Interviewer: The target is a STAS/SEC14 domain-containing protein from Pseudoalteromonas.

Target sequence: MSNTSQKKAFSYSVDIYHNLGYILVVAQGCGSKSDIKNMYQTIGKAAKIAKIDKLILNGTQLTLDYSGSDVIKVLKMIARLFNHFYIARVITPADFKSDLIDVFAQRHALNIKSFFNEHDAYEWLITQS

Starting minibinder sequence: MKYELTVIGPNGEIIRFYSPSEKKLERIAKEMIKLLRKEGKRIRVFFSQDESSIRAIIIVEEN

A model of the two together, with the target as the first chain:
Amino acid sequence: MSNTSQKKAFSYSVDIYHNLGYILVVAQGCGSKSDIKNMYQTIGKAAKIAKIDKLILNGTQLTLDYSGSDVIKVLKMIARLFNHFYIARVITPADFKSDLIDVFAQRHALNIKSFFNEHDAYEWLITQS
Amino acid sequence: MKYELTVIGPNGEIIRFYSPSEKKLERIAKEMIKLLRKEGKRIRVFFSQDESSIRAIIIVEEN
Repeated sequence: MSNTSQKKAFSYSVDIYHNLGYILVVAQGCGSKSDIKNMYQTIGKAAKIAKIDKLILNGTQLTLDYSGSDVIKVLKMIARLFNHFYIARVITPADFKSDLIDVFAQRHALNIKSFFNEHDAYEWLITQS
Repeated sequence: MKYELTVIGPNGEIIRFYSPSEKKLERIAKEMIKLLRKEGKRIRVFFSQDESSIRAIIIVEEN
């Protein structure tokens, strides 16, 4: 019997708290390269209209359906769109051990930090200016 | 009274804006509509109100 991993459909929601000055994105399921690119492009458009540069991305239920050089290409696009943002990632401890995004952020001087819950992410984010 | 703006994308994306200011949400909605129309998108706009909230909804359809 072969082990077949179940793939959840990719979806996300964007909540823009204009009065508090930040954006919450919760993403889940198995995201393709185009899914992730489209999501960040949508976030960037909404953020520009709202004039908000603070983002919490909760990806605790998100998996990526791509690897290798595609990961780097997507991260480069993210860096171009969000180079002046403060981004708090909410991840699991398992994601933290295997995640290359923190290394990429350090190399590209991006203001990205990872957390294990939304409360800590928010607390860090509101201290940024 | 709560003020909300929801934008629903052609692939089911849900973007919600929250503000205590109706004027700020109205300006955001107008800017979003202008941008979407300039991109050639077909949109529908709905308004709803209940006892606790006023909501505007922009639905973006695929070309």

Designer: Every structure and binding outcome here comes from a model, and none is measured.

Interviewer: In what direction, if any, would the binder replacement F17Q move binding?

Designer: Sharply downward, by prediction. F17, on the binder's second strand, rests against the target's I16 and A50. With glutamine, the model cannot place the binder reliably. A smaller, polar side chain is probably a poor substitute for a ring on that hydrophobic patch. The starting design remains the running best.

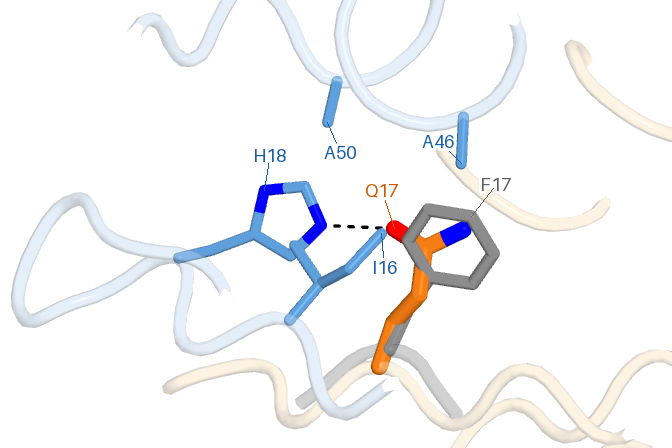
F17Q beside target I16, H18, A46 and A50, with the old side chain gray, the new one orange and the target's residues blue. Throughout, dashed lines are the polar contacts of just the one model drawn; the text follows the consensus of the predictions, so the two can differ.

Interviewer: How does R16Y affect the thermodynamic favourability of binding?

Designer: It is predicted to fall steeply. The binder's R16, on the same strand, makes backbone hydrogen bonds with the target's V14 and I16 and a salt bridge with its D15. Tyrosine gives no dependable arrangement of the complex, perhaps because it has no positive charge to offer D15. R16 stays.

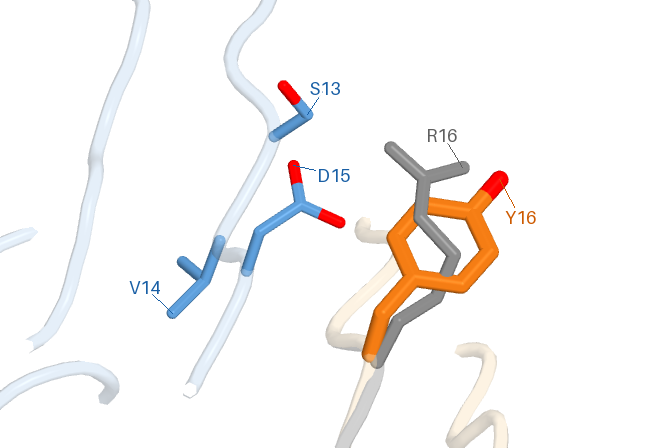
R16Y, with the variant laid onto the earlier design's pose, near target S13, V14 and D15.

Interviewer: Is the E39Q variant expected to keep, gain or lose binding?

Designer: It is likely to lose a great deal. E39, on the binder's first helix, forms a salt bridge with the target's K45. Glutamine has nearly the same shape but is neutral, and the binder's position becomes uncertain. That points to the charge as the useful feature, and E39 is retained.

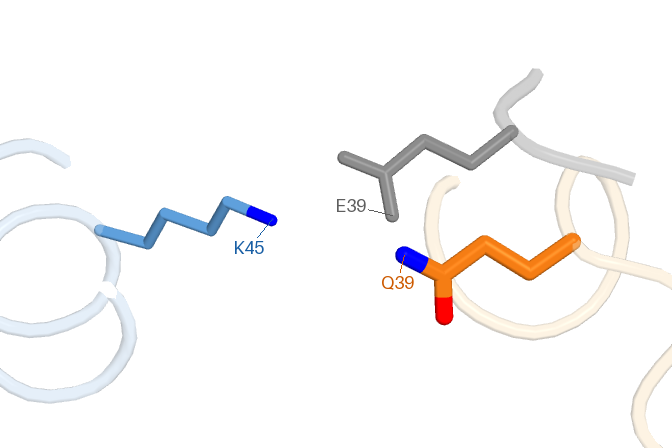
E39Q near target K45.

Interviewer: Good or bad for binding: F17Y?

Designer: Good, the model says. Tyrosine preserves the ring's contacts with the target's I16 and A50, also reaches its A46, and hydrogen bonds to the backbone of that alanine. The gain plausibly comes from adding a polar anchor while keeping the hydrophobic surface. The F17Y design becomes the running best.

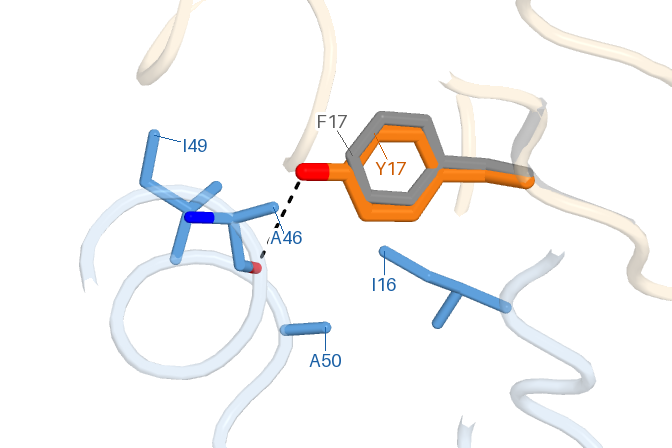
F17Y among target I16, A46, I49 and A50.

Interviewer: On that background, would you expect R16Q to destabilise the complex?

Designer: Yes, it is likely destabilised severely. Glutamine can donate hydrogen bonds, but it cannot reproduce arginine's salt bridge with the target's D15, and the model finds no convincing fit. Polarity alone seems insufficient here, so the running best keeps R16.

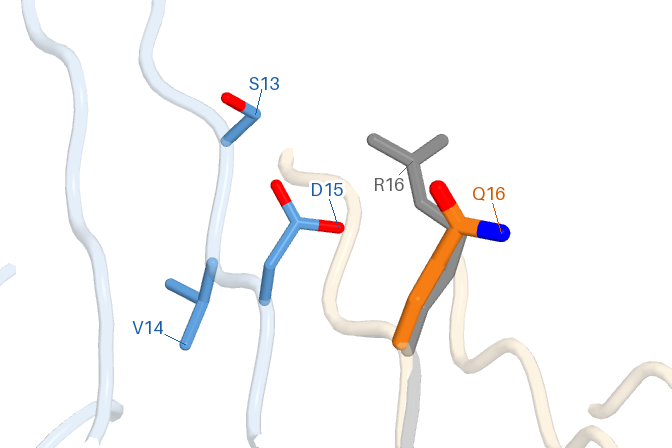
R16Q near target S13, V14 and D15.

Interviewer: What's the effect of E39V on binding?

Designer: Negative, and strongly so in the prediction. The glutamate paired with the target's K45 gives way to a short, uncharged side chain, and the binder has no reliable placement. Valine also suits helices poorly, but the missing charge is what it shares with glutamine. E39 stays.

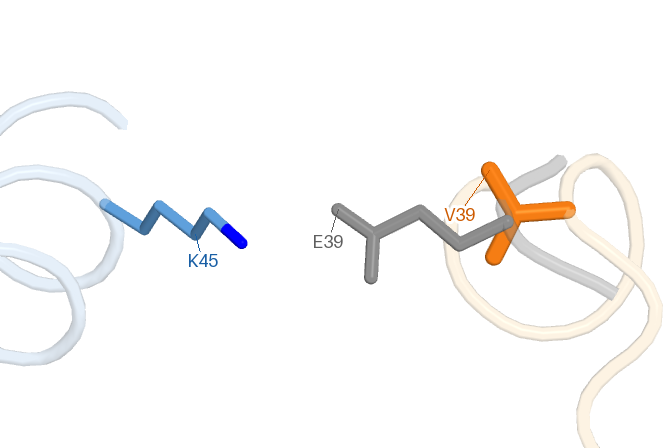
E39V near target K45.

Interviewer: Which way, if any, would the binder's Y17R move binding?

Designer: Far downward, as modelled. The tyrosine lies against the target's I16, A46 and A50 and bonds to the A46 backbone. With arginine, the docking is unresolved. I infer that this nonpolar patch favors an aromatic ring over a flexible polar or charged chain, which fits the glutamine result too. The tyrosine is kept.

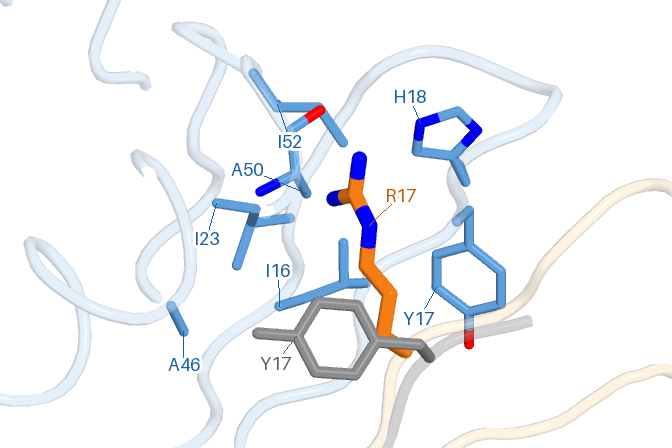
Y17R, with the variant laid onto the earlier design's pose, among target residues including I16, H18, A46 and A50.

Interviewer: What does I15H do to the favourability of binding?

Designer: The computed favourability drops a long way. In the running best, I15 on the binder's second strand nestles against the target's V14, T42 and A46. Histidine leaves the model unsure where the binder sits. Its flat, polar ring probably fits that largely nonpolar spot less well than a branched hydrocarbon. I15 remains.

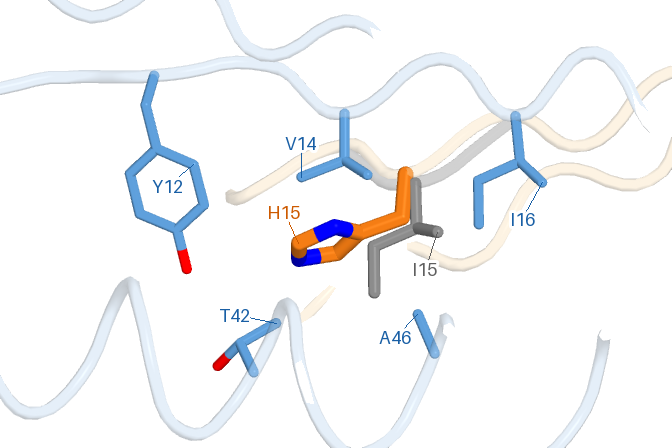
I15H, with the variant laid onto the earlier design's pose, near target Y12, V14, I16, T42 and A46.

Interviewer: Should the L35T variant keep, gain or lose binding?

Designer: It is expected to lose heavily. L35, on the binder's first helix, only grazes the target's I49, and threonine does the same. Elsewhere, the binder's E31 gains contact with I49, while its Y17 loses both its packing and its hydrogen bond with the target's A46. Threonine, smaller and less suited to a helix, may disturb how the helix and strand sit together. The running best is unchanged.

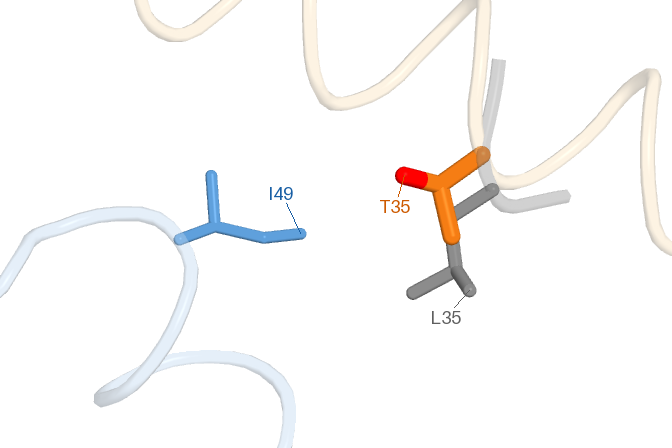
L35T near target I49.

Interviewer: Is E31K good or bad for binding?

Designer: Neither, by prediction. E31, on the same helix, just brushes the target's I49. Lysine lies more fully against I49 but brings a positive charge close to the target's K51. The added packing and the repulsion may cancel, and the replacement is not carried forward.

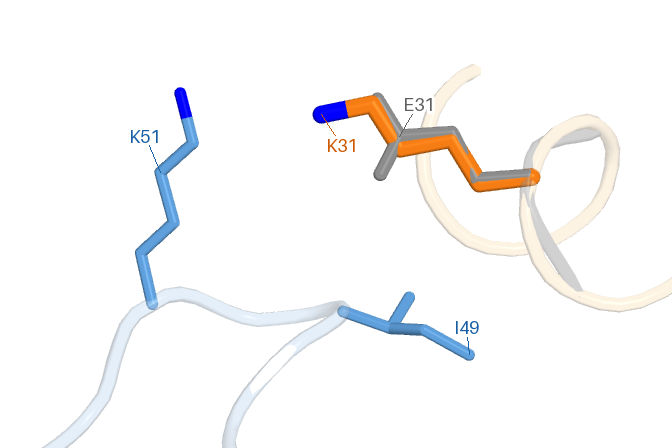
E31K near target I49 and K51.

Interviewer: Would R16G be expected to destabilise the complex?

Designer: Yes, the predicted loss is large. Glycine removes the side chain that pairs with the target's D15, and no trustworthy complex emerges. It could still form backbone hydrogen bonds in principle, though its flexibility may loosen the strand. Tyrosine, glutamine and glycine all lack arginine's charge, which is the simplest shared explanation. R16 stays.

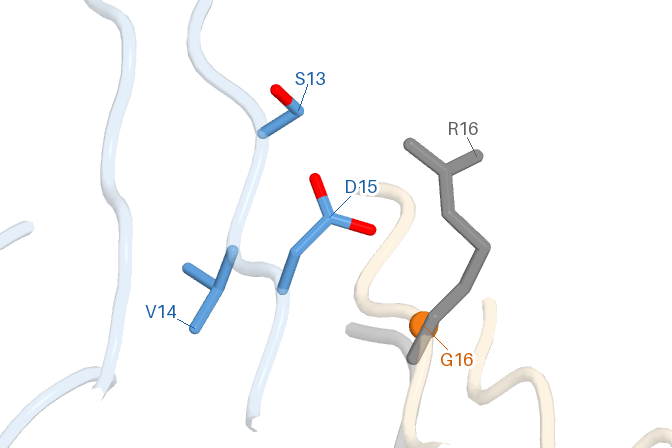
R16G, with the variant laid onto the earlier design's pose, near target S13, V14 and D15.

Interviewer: What is the effect of M32Q on binding?

Designer: Negative, by a wide computed margin. M32, on the binder's first helix, leans on the target's I49, and so does glutamine. The binder's E31 and L35 also settle against I49, and its I15 against the target's I16, but its Y17 loses its packing and hydrogen bond with the target's A46. More contacts need not mean a better fit: a polar amide may simply be unwelcome beside I49. M32 is retained.

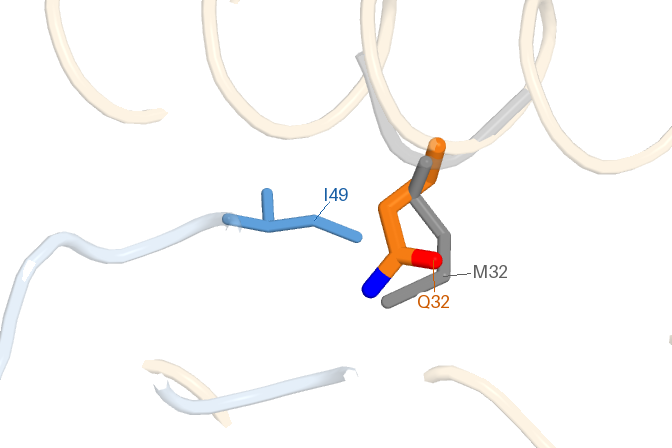
M32Q near target I49.

Interviewer: In what direction, if any, does R27Q shift binding?

Designer: In the model, it stays about where it is. R27, on the binder's first helix, is close to the target's K51, and both are positive. Glutamine removes that pairing of like charges but makes no consistent contact with the target. The repulsion seems to cost little, and the running best keeps R27.

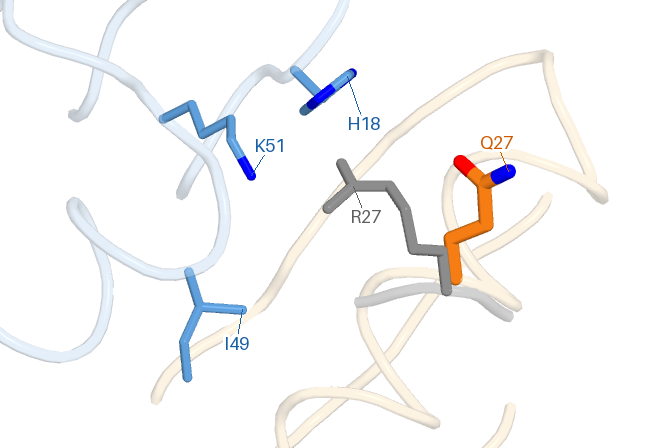
R27Q near target H18, I49 and K51.

Interviewer: How is the favourability of binding affected by M32R?

Designer: It is predicted to go down greatly. Methionine offers the target's I49 a nonpolar surface, whereas with arginine the model cannot settle on a binding mode. Taken with the glutamine result, this suggests that the position needs hydrophobic character as well as length. M32 stays.

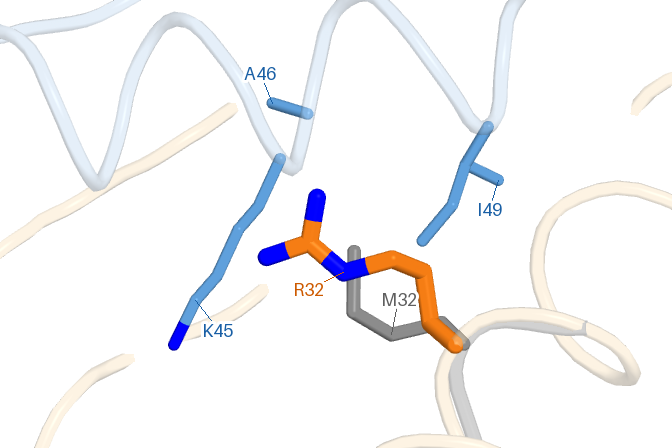
M32R, with the variant laid onto the earlier design's pose, near target K45, A46 and I49.

Interviewer: Is I14S likely to keep, gain or lose binding?

Designer: It is predicted to lose a lot. I14, in the loop leading into the binder's second strand, makes a backbone hydrogen bond with the target's V14. Serine preserves that bond, and the binder's I15 even gains contact with the target's I16, so the contacts don't explain the loss. Isoleucine may help hold the backbone extended, but that is conjecture. I14 is kept.

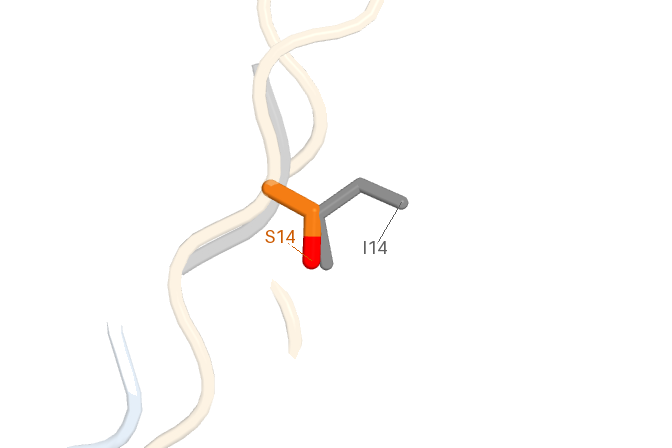
I14S, with no target residue close enough to be drawn.

Interviewer: Good or bad for binding: E13P?

Designer: Good, according to the prediction. E13, in the same loop, rests on the target's Y12, which proline only skims. The binder's Y17 gains packing and a hydrogen bond with the target's H18, and the binder's P20 also meets H18. Meanwhile, the binder's I15 leaves the target's T42, R16 loses its salt bridge to D15, and the tyrosine loses its bond to A46.

Those trades don't clearly account for the gain, and they caution against treating either lost bond as indispensable. Proline may help by stiffening the loop. This design, with F17Y and E13P, becomes the running best.

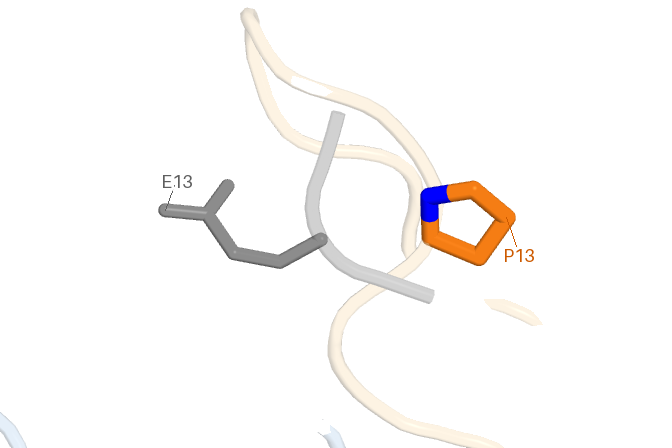
E13P, with the old binder laid onto the new pose and no target residue close enough to be drawn.

Interviewer: Would you expect S19L to destabilise the complex?

Designer: No, it is likely stabilised. S19, on the binder's second strand, has no lasting contact with the target, whereas leucine lies against the target's H18. The binder's P13 now rests on the target's Y12, R16 regains its salt bridge with D15, and the binder's Y17 leaves H18 to bond with the A46 backbone again. The binder's L35 loses contact with the target's I49. Covering H18 with a nonpolar side chain probably helps, as may the restored bonds. S19L joins the running best.

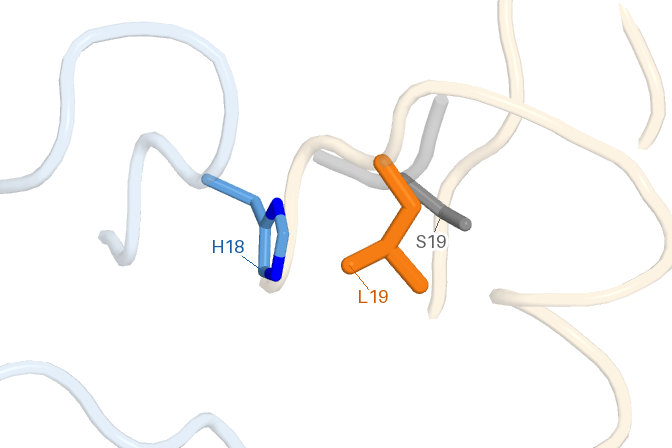
S19L beside target H18.

Interviewer: Which design is best overall?

Designer: The one carrying E13P, F17Y and S19L. Its predicted binding is far better than the starting design's, and the model is confident of its interface.

Final sequence: MKYELTVIGPNGPIIRYYLPSEKKLERIAKEMIKLLRKEGKRIRVFFSQDESSIRAIIIVEEN

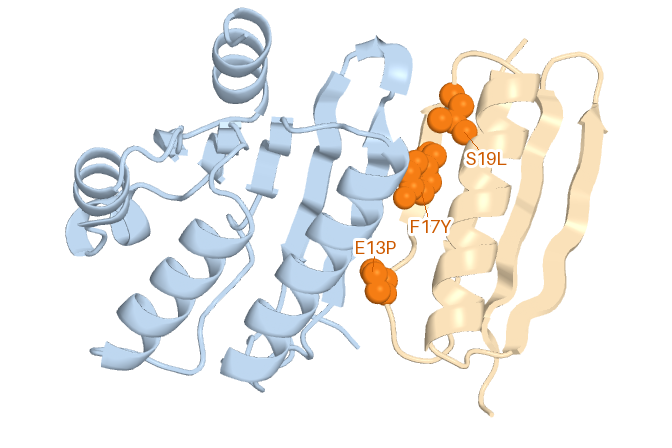
The whole final complex, with the target pale blue, the binder pale orange and the side chains that differ from the start as orange spheres.

Interviewer: What does this target want from a binder?

Designer: The predictions favor a strand running alongside the target's own, with binder positions 14, 16 and 18 making backbone hydrogen bonds to the target's V14, I16 and H18. On that stretch of the binder, they favor proline at 13, isoleucine at 14, a branched hydrophobic residue at 15 against the target's V14, and arginine at 16 facing its D15. Position 17 does best with tyrosine, whose ring covers the target's I16, A46 and A50 and whose hydroxyl can reach the A46 backbone. The binder's Y18, never varied, contacts the target's D15 and Y17, while leucine at binder position 19 covers the target's H18.

From the binder's helix, they favor nonpolar side chains at 32 and 35, against the target's I49 and K45, and an acidic residue at 39 to pair with K45. Binder positions 27 and 31 tolerate the replacements tried, without benefit.

The predictions argue against removing the charge at binder positions 16 or 39, exchanging the ring at 17 for a flexible polar chain, or putting polar residues at 14, 15, 32 or 35, even where the immediate contact survives.